# Antibody substitutions against a Flavobacterium DUF4625 protein

The target is a DUF4625 domain-containing protein from Flavobacterium: MKKIVLFLAVAVFAGCSSSDDAAKVELYLTSDGAQRPFFAETTQDVNADGENAILVYADRTGEQLNFDVVVGATGDNVVEHVEFIPNVSEGTVYQINDVFYSNVSVNSDTRLKGVFSGNLSDGTVEKYIECTFDVKKNASN

The starting antibody Fv, with heavy chain (HC) and light chain (LC) each numbered sequentially: VH: QVQLVQSGAEVAKPGTSVKLSCKASGYKFTFFYIQWVKQRPGQGLEWIGTIDPRNGLTGYAQKFQGKATLTADKSSKTVYMHLSSLASEDSAVYYCARQDFFPPGNMSYWGQGTSVTVSS VL: DIVMTQSHLSMSTSLGDPVSITCKASQDIGNYLAWYQQKPGQSPRRLIYSASKRAIGVPDRFTGSGAGTDFTFTISSVQAEDLAVYYCQQYYRYPVTFGGGTKLEIK

The predicted pose of the binder on its target:
């Protein structure tokens, strides 16, 4: 299972050769076996650890996905504070509590590209997720 | 320099309505939910509801269904709370507060509060 | 709705002494708990989130612990400026709910 996620990360990495064709859909989330597109926006602000970060707010009807990456950070384990709300009316938040994999391949002035995968938990229930993203950075607040 | 600036104190008659405002600055308005909290004199904090300014989706505590209505104006970066059918128990200080991006659901920045007094 | 209970309405302590304030949830909320301080005439201020993490700029004497249903907020050495009402709040599910508050009085 985790090896399949790592291969997806490599596939996203290989997609760098076709740069910016992600303009149609910038983020995909897979949970409960269903891959689906999210609308993503970014802003630059201070994260929970006091770091200057790119905040990614992604949503689709009734669902929300948030995470951040420190400005300029690339490589493994740089996607932070991943949170998934599978039902915004209920408001239950799933967040990292165990082994979690991420890689950011592009973190430029205009673009944030990477992957992450792992188990999120609401404190009692775990959900396995996979995400690929290639999002345009928004210019200002 | 996140700021939430709330409208001034209100004095209103029973049975009327009031619209309170909360103007945000210093951050991306559409990235953070705005929460509303009631506090009667000498009493605790009571959650009223929340609004996502990006899409206008709202949620309310059952006690405030039909009493409070939250709206957001992206162009002025302002959230409004309309309180209807005012009664003496609506006399309170009302706070707006910004939820954190991480973790969501708790309130990291608060407005200064708006006092509402319902008197005949 | 998830009921948050703070069993003591008030507590009295001396400067320099430790004090602990408890909060109980009516169901398992994981670590989705925050603590707020409200000084007289002021808006609330968040001190603790995720049950045990201090918000930026919060002094080390404030700590939080617990998970599931039982939570504790501790001031290790009470100072004069700590005179306030302290509230717990769950954010596990809507509606988010507050405890009734515990007033800290300094003797």
């Amino acid at each position: 299972m985790k090896k399949i996620v790592l291969f997806l990360a490599v596939a996203v990495f290989a997609g760098c050769s076709s740069s910016d064709d992600a303009a149609k859909v910038e983020l995909y989330l897979t949970s409960d076996g269903a891959q689906r597109p999210f609308f993503a926006e970014t802003t630059q602000d201070v994260n929970a650890d006091g770091e200057n970060a790119i905040l990614v707010y992604a949503d689709r009807t009734g669902e929300q996905l948030n995470f951040d990456v420190v400005v300029g950070a690339t490589g493994d384990n740089v996607v932070e504070h991943v949170e998934f709300i599978p039902n915004v009316s209920e408001g239950t938040v799933y967040q990292i509590n165990d082994v979690f994999y991420s890689n950011v391949s592009v973190n430029s002035d205009t673009r944030l590209k990477g992957v992450f995968s792992g188990n999120l938990s609401d404190g009692t229930v775990e959900k396995y997720i996979e995400c690929t993203f290639d999002v345009k950075k928004n210019a200002s607040n | 320099q996140v700021q939430l600036v709330q409208s001034g104190a209100e004095v209103a008659k029973p049975g009327t309505s009031v619209k309170l405002s909360c103007k945000a600055s210093g951050y991306k308005f559409t990235f953070f939910y705005i929460q509303w909290v009631k506090q009667r004199p000498g009493q605790g904090l009571e959650w009223i509801g929340t609004i996502d300014p990006r899409n206008g989706l709202t949620g309310y505590a059952q006690k405030f269904q039909g009493k409070a209505t939250l709206t957001a104006d992206k162009s002025s970066k302002t959230v409004y709370m309309h309180l209807s059918s005012l009664a003496s128990e609506d006399s309170a200080v009302y706070y707006c507060a910004r939820q954190d991006f991480f973790p969501p659901g708790n309130m990291s920045y608060w407005g200064q509060g708006t006092s509402v007094t319902v008197s005949s | 709705d998830i009921v948050m209970t703070q069993s003591h309405l008030s507590m009295s302590t001396s400067l320099g002494d430790p004090v602990s304030i408890t909060c109980k949830a009516s169901q398992d909320i994981g670590n989705y708990l925050a603590w707020y301080q409200q000084k007289p005439g002021q808006s609330p201020r968040r001190l603790i989130y995720s049950a045990s993490k201090r918000a930026i700029g919060v002094p080390d004497r404030f700590t939080g612990s617990g998970a599931g249903t039982d939570f504790t907020f501790t001031i290790s050495s009470v100072q004069a400026e700590d005179l306030a009402v302290y509230y717990c709040q769950q954010y596990y599910r809507y509606p988010v709910t507050f405890g009734g508050g515990t007033k800290l009085e300094i003797k």

All structures and binding outcomes here are computed, so however plausible, they remain unmeasured predictions.

## LC Tyr92 to Trp

LC Tyr92, in CDR-L3, rests against target Thr92 and hydrogen-bonds to target Asp122. What does a bulkier Trp do?

The variant ranks about the same, so the starting design remains the baseline. The pose shifts and Trp finds no lasting contact, suggesting that the tyrosine's interactions are dispensable.

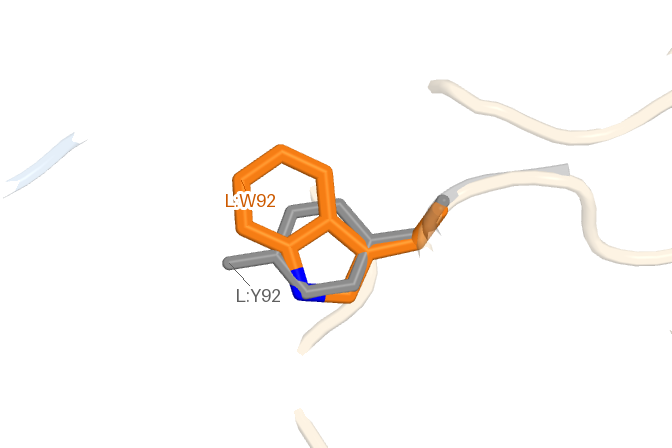
LC Tyr92 to Trp, old side chain gray and new orange, with no target residue (otherwise blue) close enough to draw. In every panel, a dashed line is a polar contact in that particular model; the discussion ignores those that don't recur across predictions.

## HC Asp52 to Asn

HC Asp52, in CDR-H2, hydrogen-bonds to target Tyr57. How does its neutral counterpart, Asn, compare?

This is a better predicted binder and becomes the baseline. Asn keeps the bond in a shifted pose, where HC Phe32 meets target Asp45 and HC Leu57 meets target Val88, although HC Tyr33 loses its bond to target Gln64. Removing a negative charge probably eases repulsion from this acidic surface.

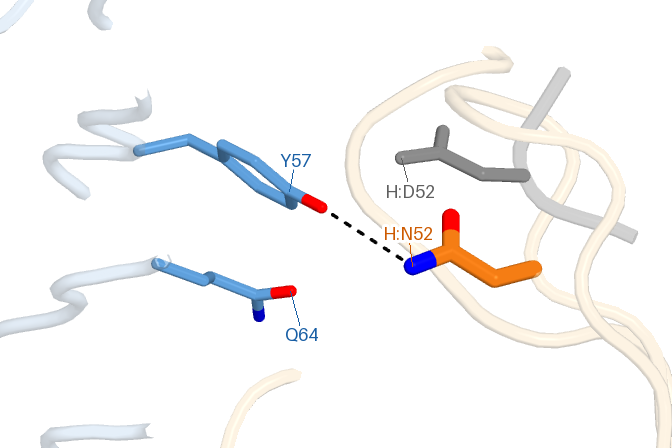
HC Asp52 to Asn, with target Tyr57 and Gln64.

## HC Arg54 to Ala

HC Arg54, in CDR-H2, forms salt bridges with target Glu41 and Asp59 and lies against target Tyr57. What happens when it becomes Ala?

The variant ranks far worse. Ala still touches target Tyr57, but the pose moves and the salt bridges vanish. Lost charge pairing is the likely cost.

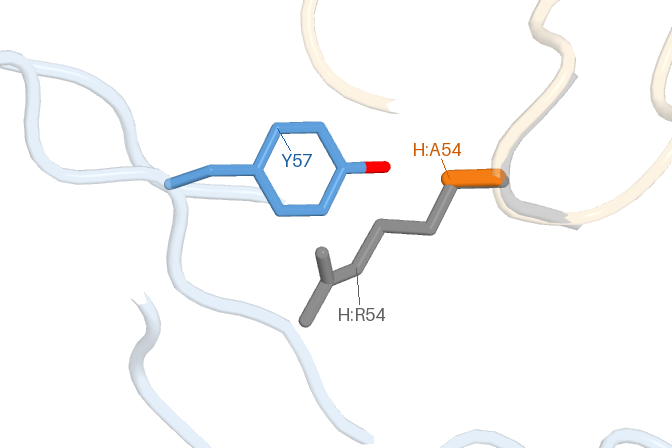
HC Arg54 to Ala, beside target Tyr57.

## HC Phe31 to Val and HC Phe101 to Ser

HC Phe31, in CDR-H1, covers target Glu41, Thr42, Thr43, Leu55 and Tyr57, while HC Phe101, in CDR-H3, touches target Leu55, Tyr57 and Asn66. How do Val and Ser fare in their respective places?

They give a far poorer predicted binder, with no reliable pose. Small side chains probably cannot cover the target's strands as the rings do, though neither substitution is tested alone.

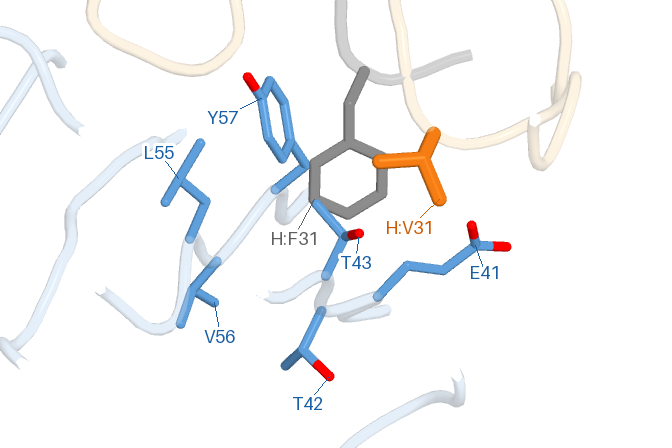
HC Phe31 to Val, with target Glu41, Thr43, Leu55 and Tyr57.

## HC Phe29 to Gln and HC Phe31 to Val

What if HC Phe31 to Val, over those same strands, is paired with Gln at HC Phe29, a CDR-H1 residue without stable target contact?

This variant also ranks far worse and cannot be placed with confidence. The shared Val is a suspect, but losing HC Phe29 could separately disturb the loop's internal support.

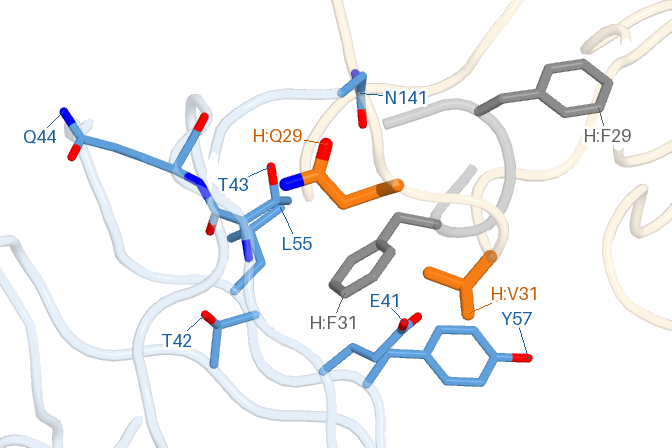
HC Phe29 to Gln and Phe31 to Val, with target Thr43, Leu55, Tyr57 and Asn141.

## HC Thr30 to Arg and HC Asn55 to Phe

HC Thr30, in CDR-H1, grazes target Glu41 and Tyr57, and HC Asn55, in CDR-H2, brushes the same tyrosine. What comes of enlarging them to Arg and Phe?

The result is a much poorer predicted binder. Crowding around target Tyr57 is possible, but the pose is too uncertain for contacts to explain the drop.

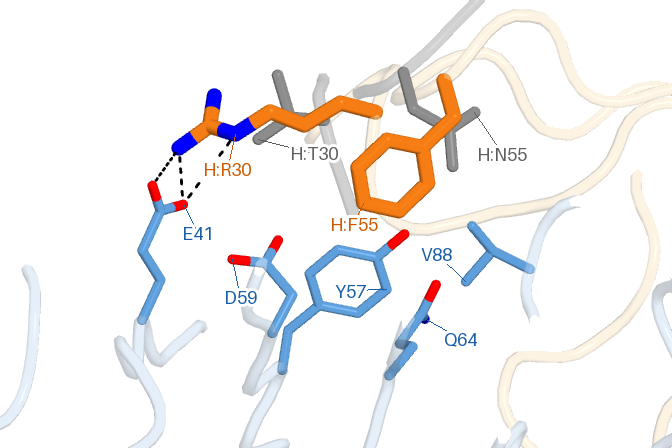
HC Thr30 to Arg and Asn55 to Phe, with target Glu41, Tyr57 and Asp59.

## HC Phe102 to Leu and LC Tyr49 to Asp

HC Phe102, in CDR-H3, sits against target His81, Glu83 and Gln95, while framework LC Tyr49 skims target Ala48, Asp49 and Gly50. How do Leu and Asp compare?

Together they rank far worse. Leu keeps target His81 and Glu83 and adds neighbors, but Asp holds no contact. In the shifted pose, HC Arg98 loses its salt bridge to target Asp45, and HC Phe32 leaves target Asp45 and Leu55. Repulsion from target Asp49 may contribute, as may the lost rings.

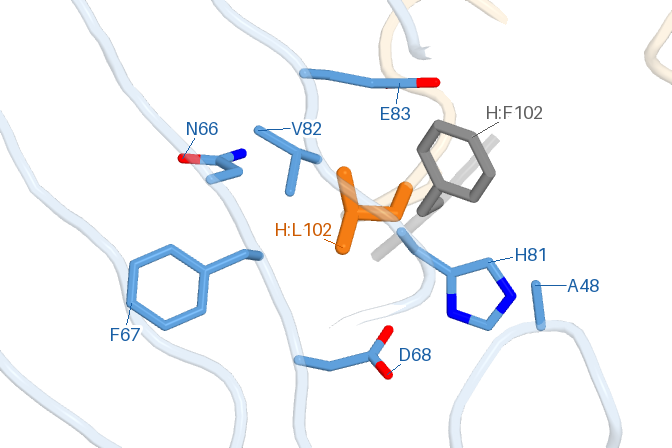
HC Phe102 to Leu, with target Asn66, Phe67, His81 and Glu83.

## LC Ile56 to Val

LC Ile56, in CDR-L2, touches target Val46. Does shortening it to Val matter?

The ranking is essentially unchanged, and the baseline keeps Ile. Val makes no persistent contact, so this hydrophobic touch appears to contribute little.

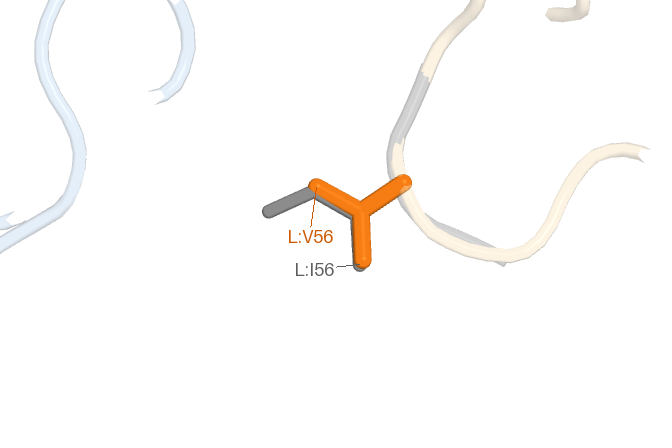
LC Ile56 to Val, with no target residue near enough to show.

## HC Phe101 to Tyr

What does Tyr, with its added hydroxyl, do where HC Phe101 meets target Leu55, Tyr57 and Asn66?

It makes a poorer predicted binder. Tyr keeps target Leu55, reaches Asp68 and hydrogen-bonds to the Phe67 backbone, but leaves Tyr57 and Asn66 as the pose shifts. Accommodating the hydroxyl seems to cost more than its bond returns.

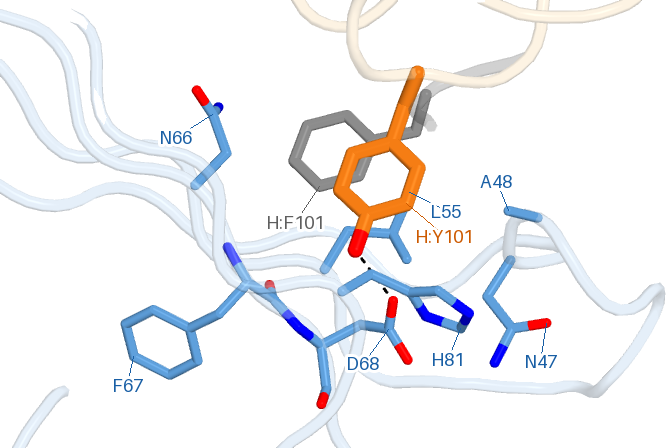
HC Phe101 to Tyr, with target Leu55, Asn66, Phe67 and Asp68.

## HC Leu57 to His

HC Leu57, in CDR-H2, leans on target Val88. How does His fare there?

It ranks worse. His still touches the valine in a shifted pose, but a polar ring is probably a poorer partner for that nonpolar side chain.

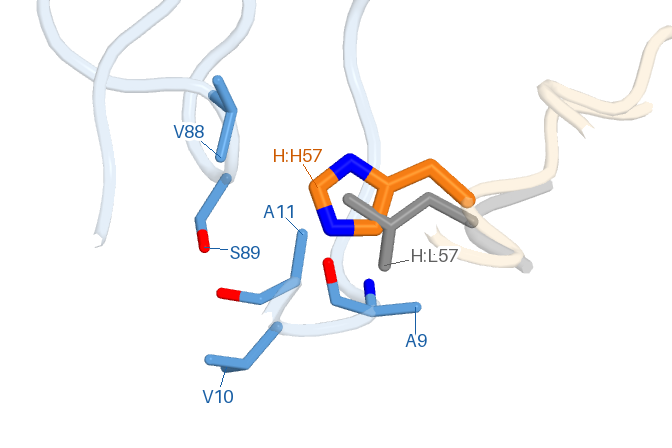
HC Leu57 to His, with target Val88 and Ser89.

## HC Phe31 to Tyr and HC Phe101 to His

HC Phe31 and Phe101 share target Leu55 and Tyr57. What if they stay aromatic but become more polar, as Tyr and His?

The variant ranks far worse and has no dependable pose. Aromaticity alone appears insufficient at one or both positions, perhaps because polar groups are costly to bury here.

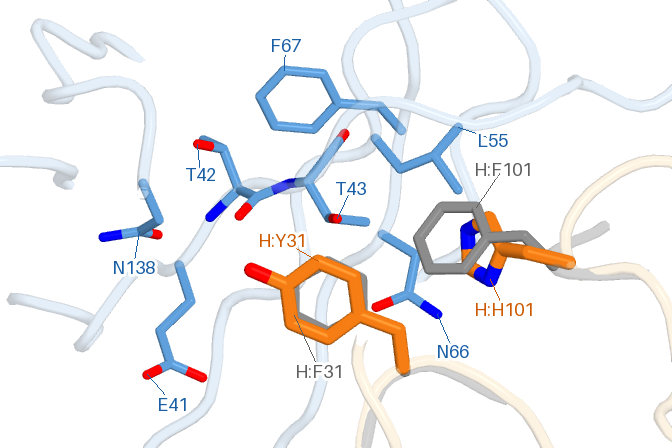
HC Phe31 to Tyr and Phe101 to His, with target Thr43, Leu55 and Asn66.

## HC Phe101 to Leu

How does Leu, nonpolar but ringless, compare with HC Phe101 against target Leu55, Tyr57 and Asn66?

A far poorer predicted binder results. The pose shifts, Leu retains only target Leu55, and HC Phe31 loses its own contact with that residue. Shape seems to matter as well as hydrophobicity.

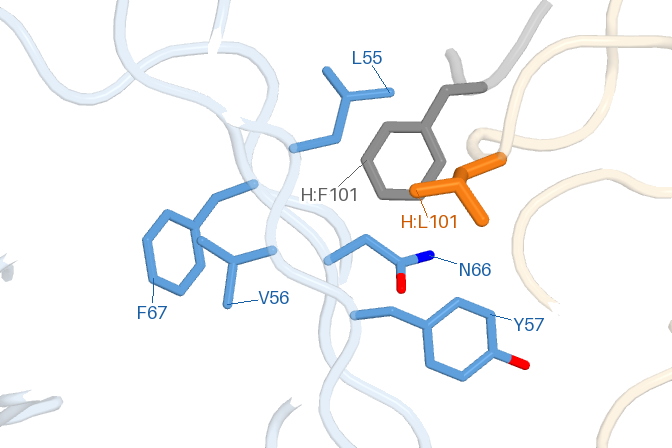
HC Phe101 to Leu, with target Leu55, Tyr57 and Asn66.

## HC Tyr33 to His and HC Pro104 to Arg

HC Tyr33, in CDR-H1, now only brushes target Gln64, and HC Pro104, in CDR-H3, just reaches target Glu83. What follows when they become His and Arg?

The variant ranks better, and both substitutions join HC Asn52 in the baseline. Arg forms a salt bridge with target Glu83, His has no regular partner, and HC Phe102 gains target Asn66 and Phe67. The new charge pair is a plausible reason, but the two substitutions' effects are not separated.

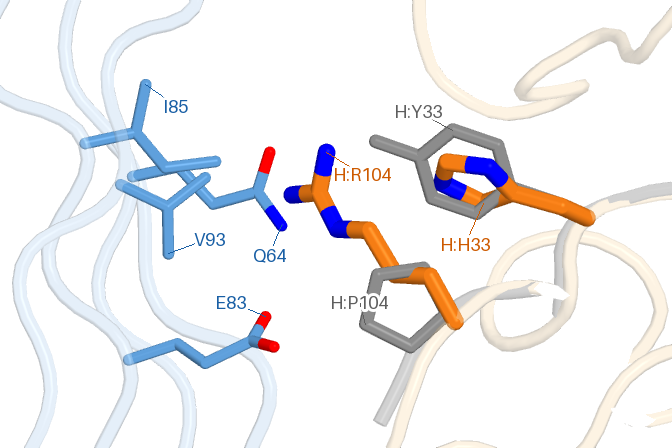
HC Tyr33 to His and Pro104 to Arg, with target Gln64, Glu83, Ile85 and Val93.

## HC Phe32 to Tyr and HC Phe101 to Leu

In this baseline, HC Phe32 of CDR-H1 contacts target Asp45 and Leu55, and HC Phe101 contacts target Leu55 and Asn66. How do Tyr and Leu fare together?

They rank far worse. In an altered pose, Tyr trades its packing for a hydrogen bond to target Asp45, and Leu touches only target Leu55. Thinner nonpolar coverage may be responsible.

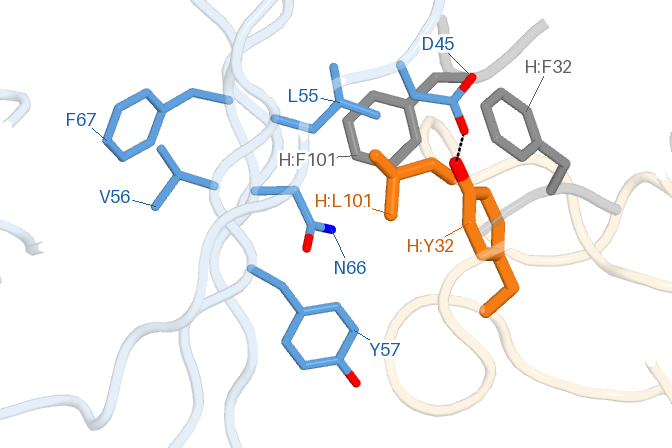
HC Phe32 to Tyr and Phe101 to Leu, with target Asp45, Leu55 and Asn66.

## HC Phe101 to Leu, with HC His33 and Arg104 present

What if the only substitution in this baseline is HC Phe101 to Leu, over target Leu55 and Asn66?

Again the variant is a much poorer predicted binder, so Leu alone suffices for a large drop. It touches target Leu55, Tyr57 and Asn66 in a shifted pose, so lost partners do not explain the result. A flat ring may simply fit better.

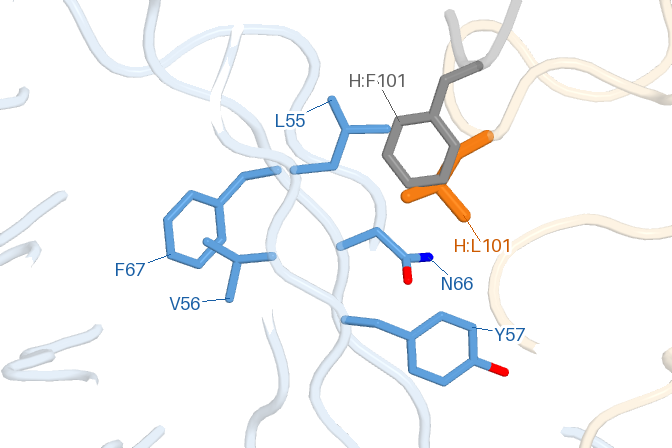
HC Phe101 to Leu, with target Leu55, Val56, Tyr57, Asn66 and Phe67.

## HC Tyr27 to Phe and HC Arg98 to Ser

HC Tyr27, in CDR-H1, lightly touches target Asp45 and Asn141, while HC Arg98, in CDR-H3, forms a salt bridge with that aspartate. What do Phe and Ser do in their places?

The pair ranks far worse. The Phe backbone hydrogen-bonds to target Asn141, but Ser holds no contact, and HC Phe32 and Leu57 lose their packing as the pose moves. The missing salt bridge is a likely cause, though it is not isolated.

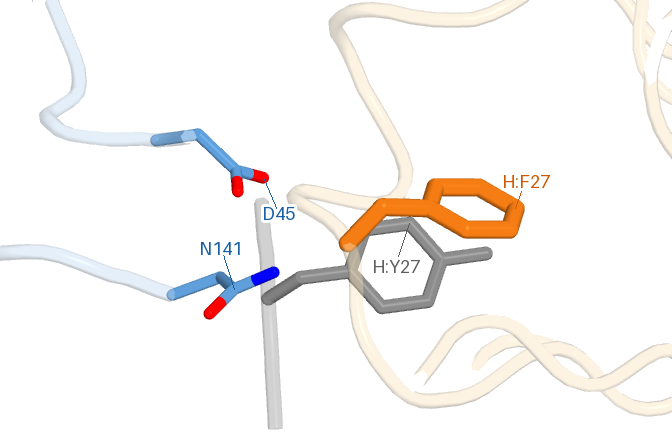
HC Tyr27 to Phe, with target Asp45 and Asn141.

## What does this target want from a binder?

The best design carries HC Tyr33 to His, HC Asp52 to Asn and HC Pro104 to Arg. It ranks far better than the start and has a confidently predicted interface.

Its sequence is: VH: QVQLVQSGAEVAKPGTSVKLSCKASGYKFTFFHIQWVKQRPGQGLEWIGTINPRNGLTGYAQKFQGKATLTADKSSKTVYMHLSSLASEDSAVYYCARQDFFPRGNMSYWGQGTSVTVSS VL: DIVMTQSHLSMSTSLGDPVSITCKASQDIGNYLAWYQQKPGQSPRRLIYSASKRAIGVPDRFTGSGAGTDFTFTISSVQAEDLAVYYCQQYYRYPVTFGGGTKLEIK

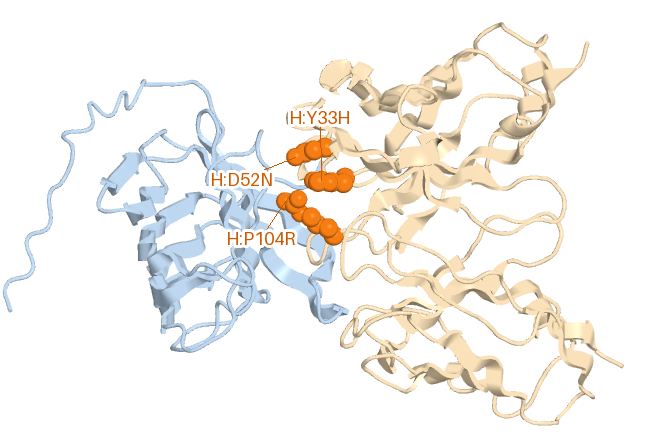
The final complex, target pale blue and binder pale orange, with substituted side chains as orange spheres.

The predictions favor nonpolar rings against the target's strands: HC Phe31, Phe32 and Phe101 around target Leu55, and HC Phe102 beside target His81. The evidence is clearest at HC position 101, where Phe outranks Tyr and Leu; the other rings are changed only in pairs. Against target Val88, nonpolar HC Leu57 is preferred to His.

Around this core, they favor positive side chains facing the target's acids: HC Arg54 with target Glu41 and Asp59 and, less certainly, HC Arg98 with target Asp45 and HC Arg104 with target Glu83. Neutral Asn suits HC position 52, while LC positions 56 and 92 tolerate the substitutions tried.

The predictions argue against adding negative charge near this surface, removing the bridging arginines, shrinking the central rings, or trading their packing for an extra hydrogen bond.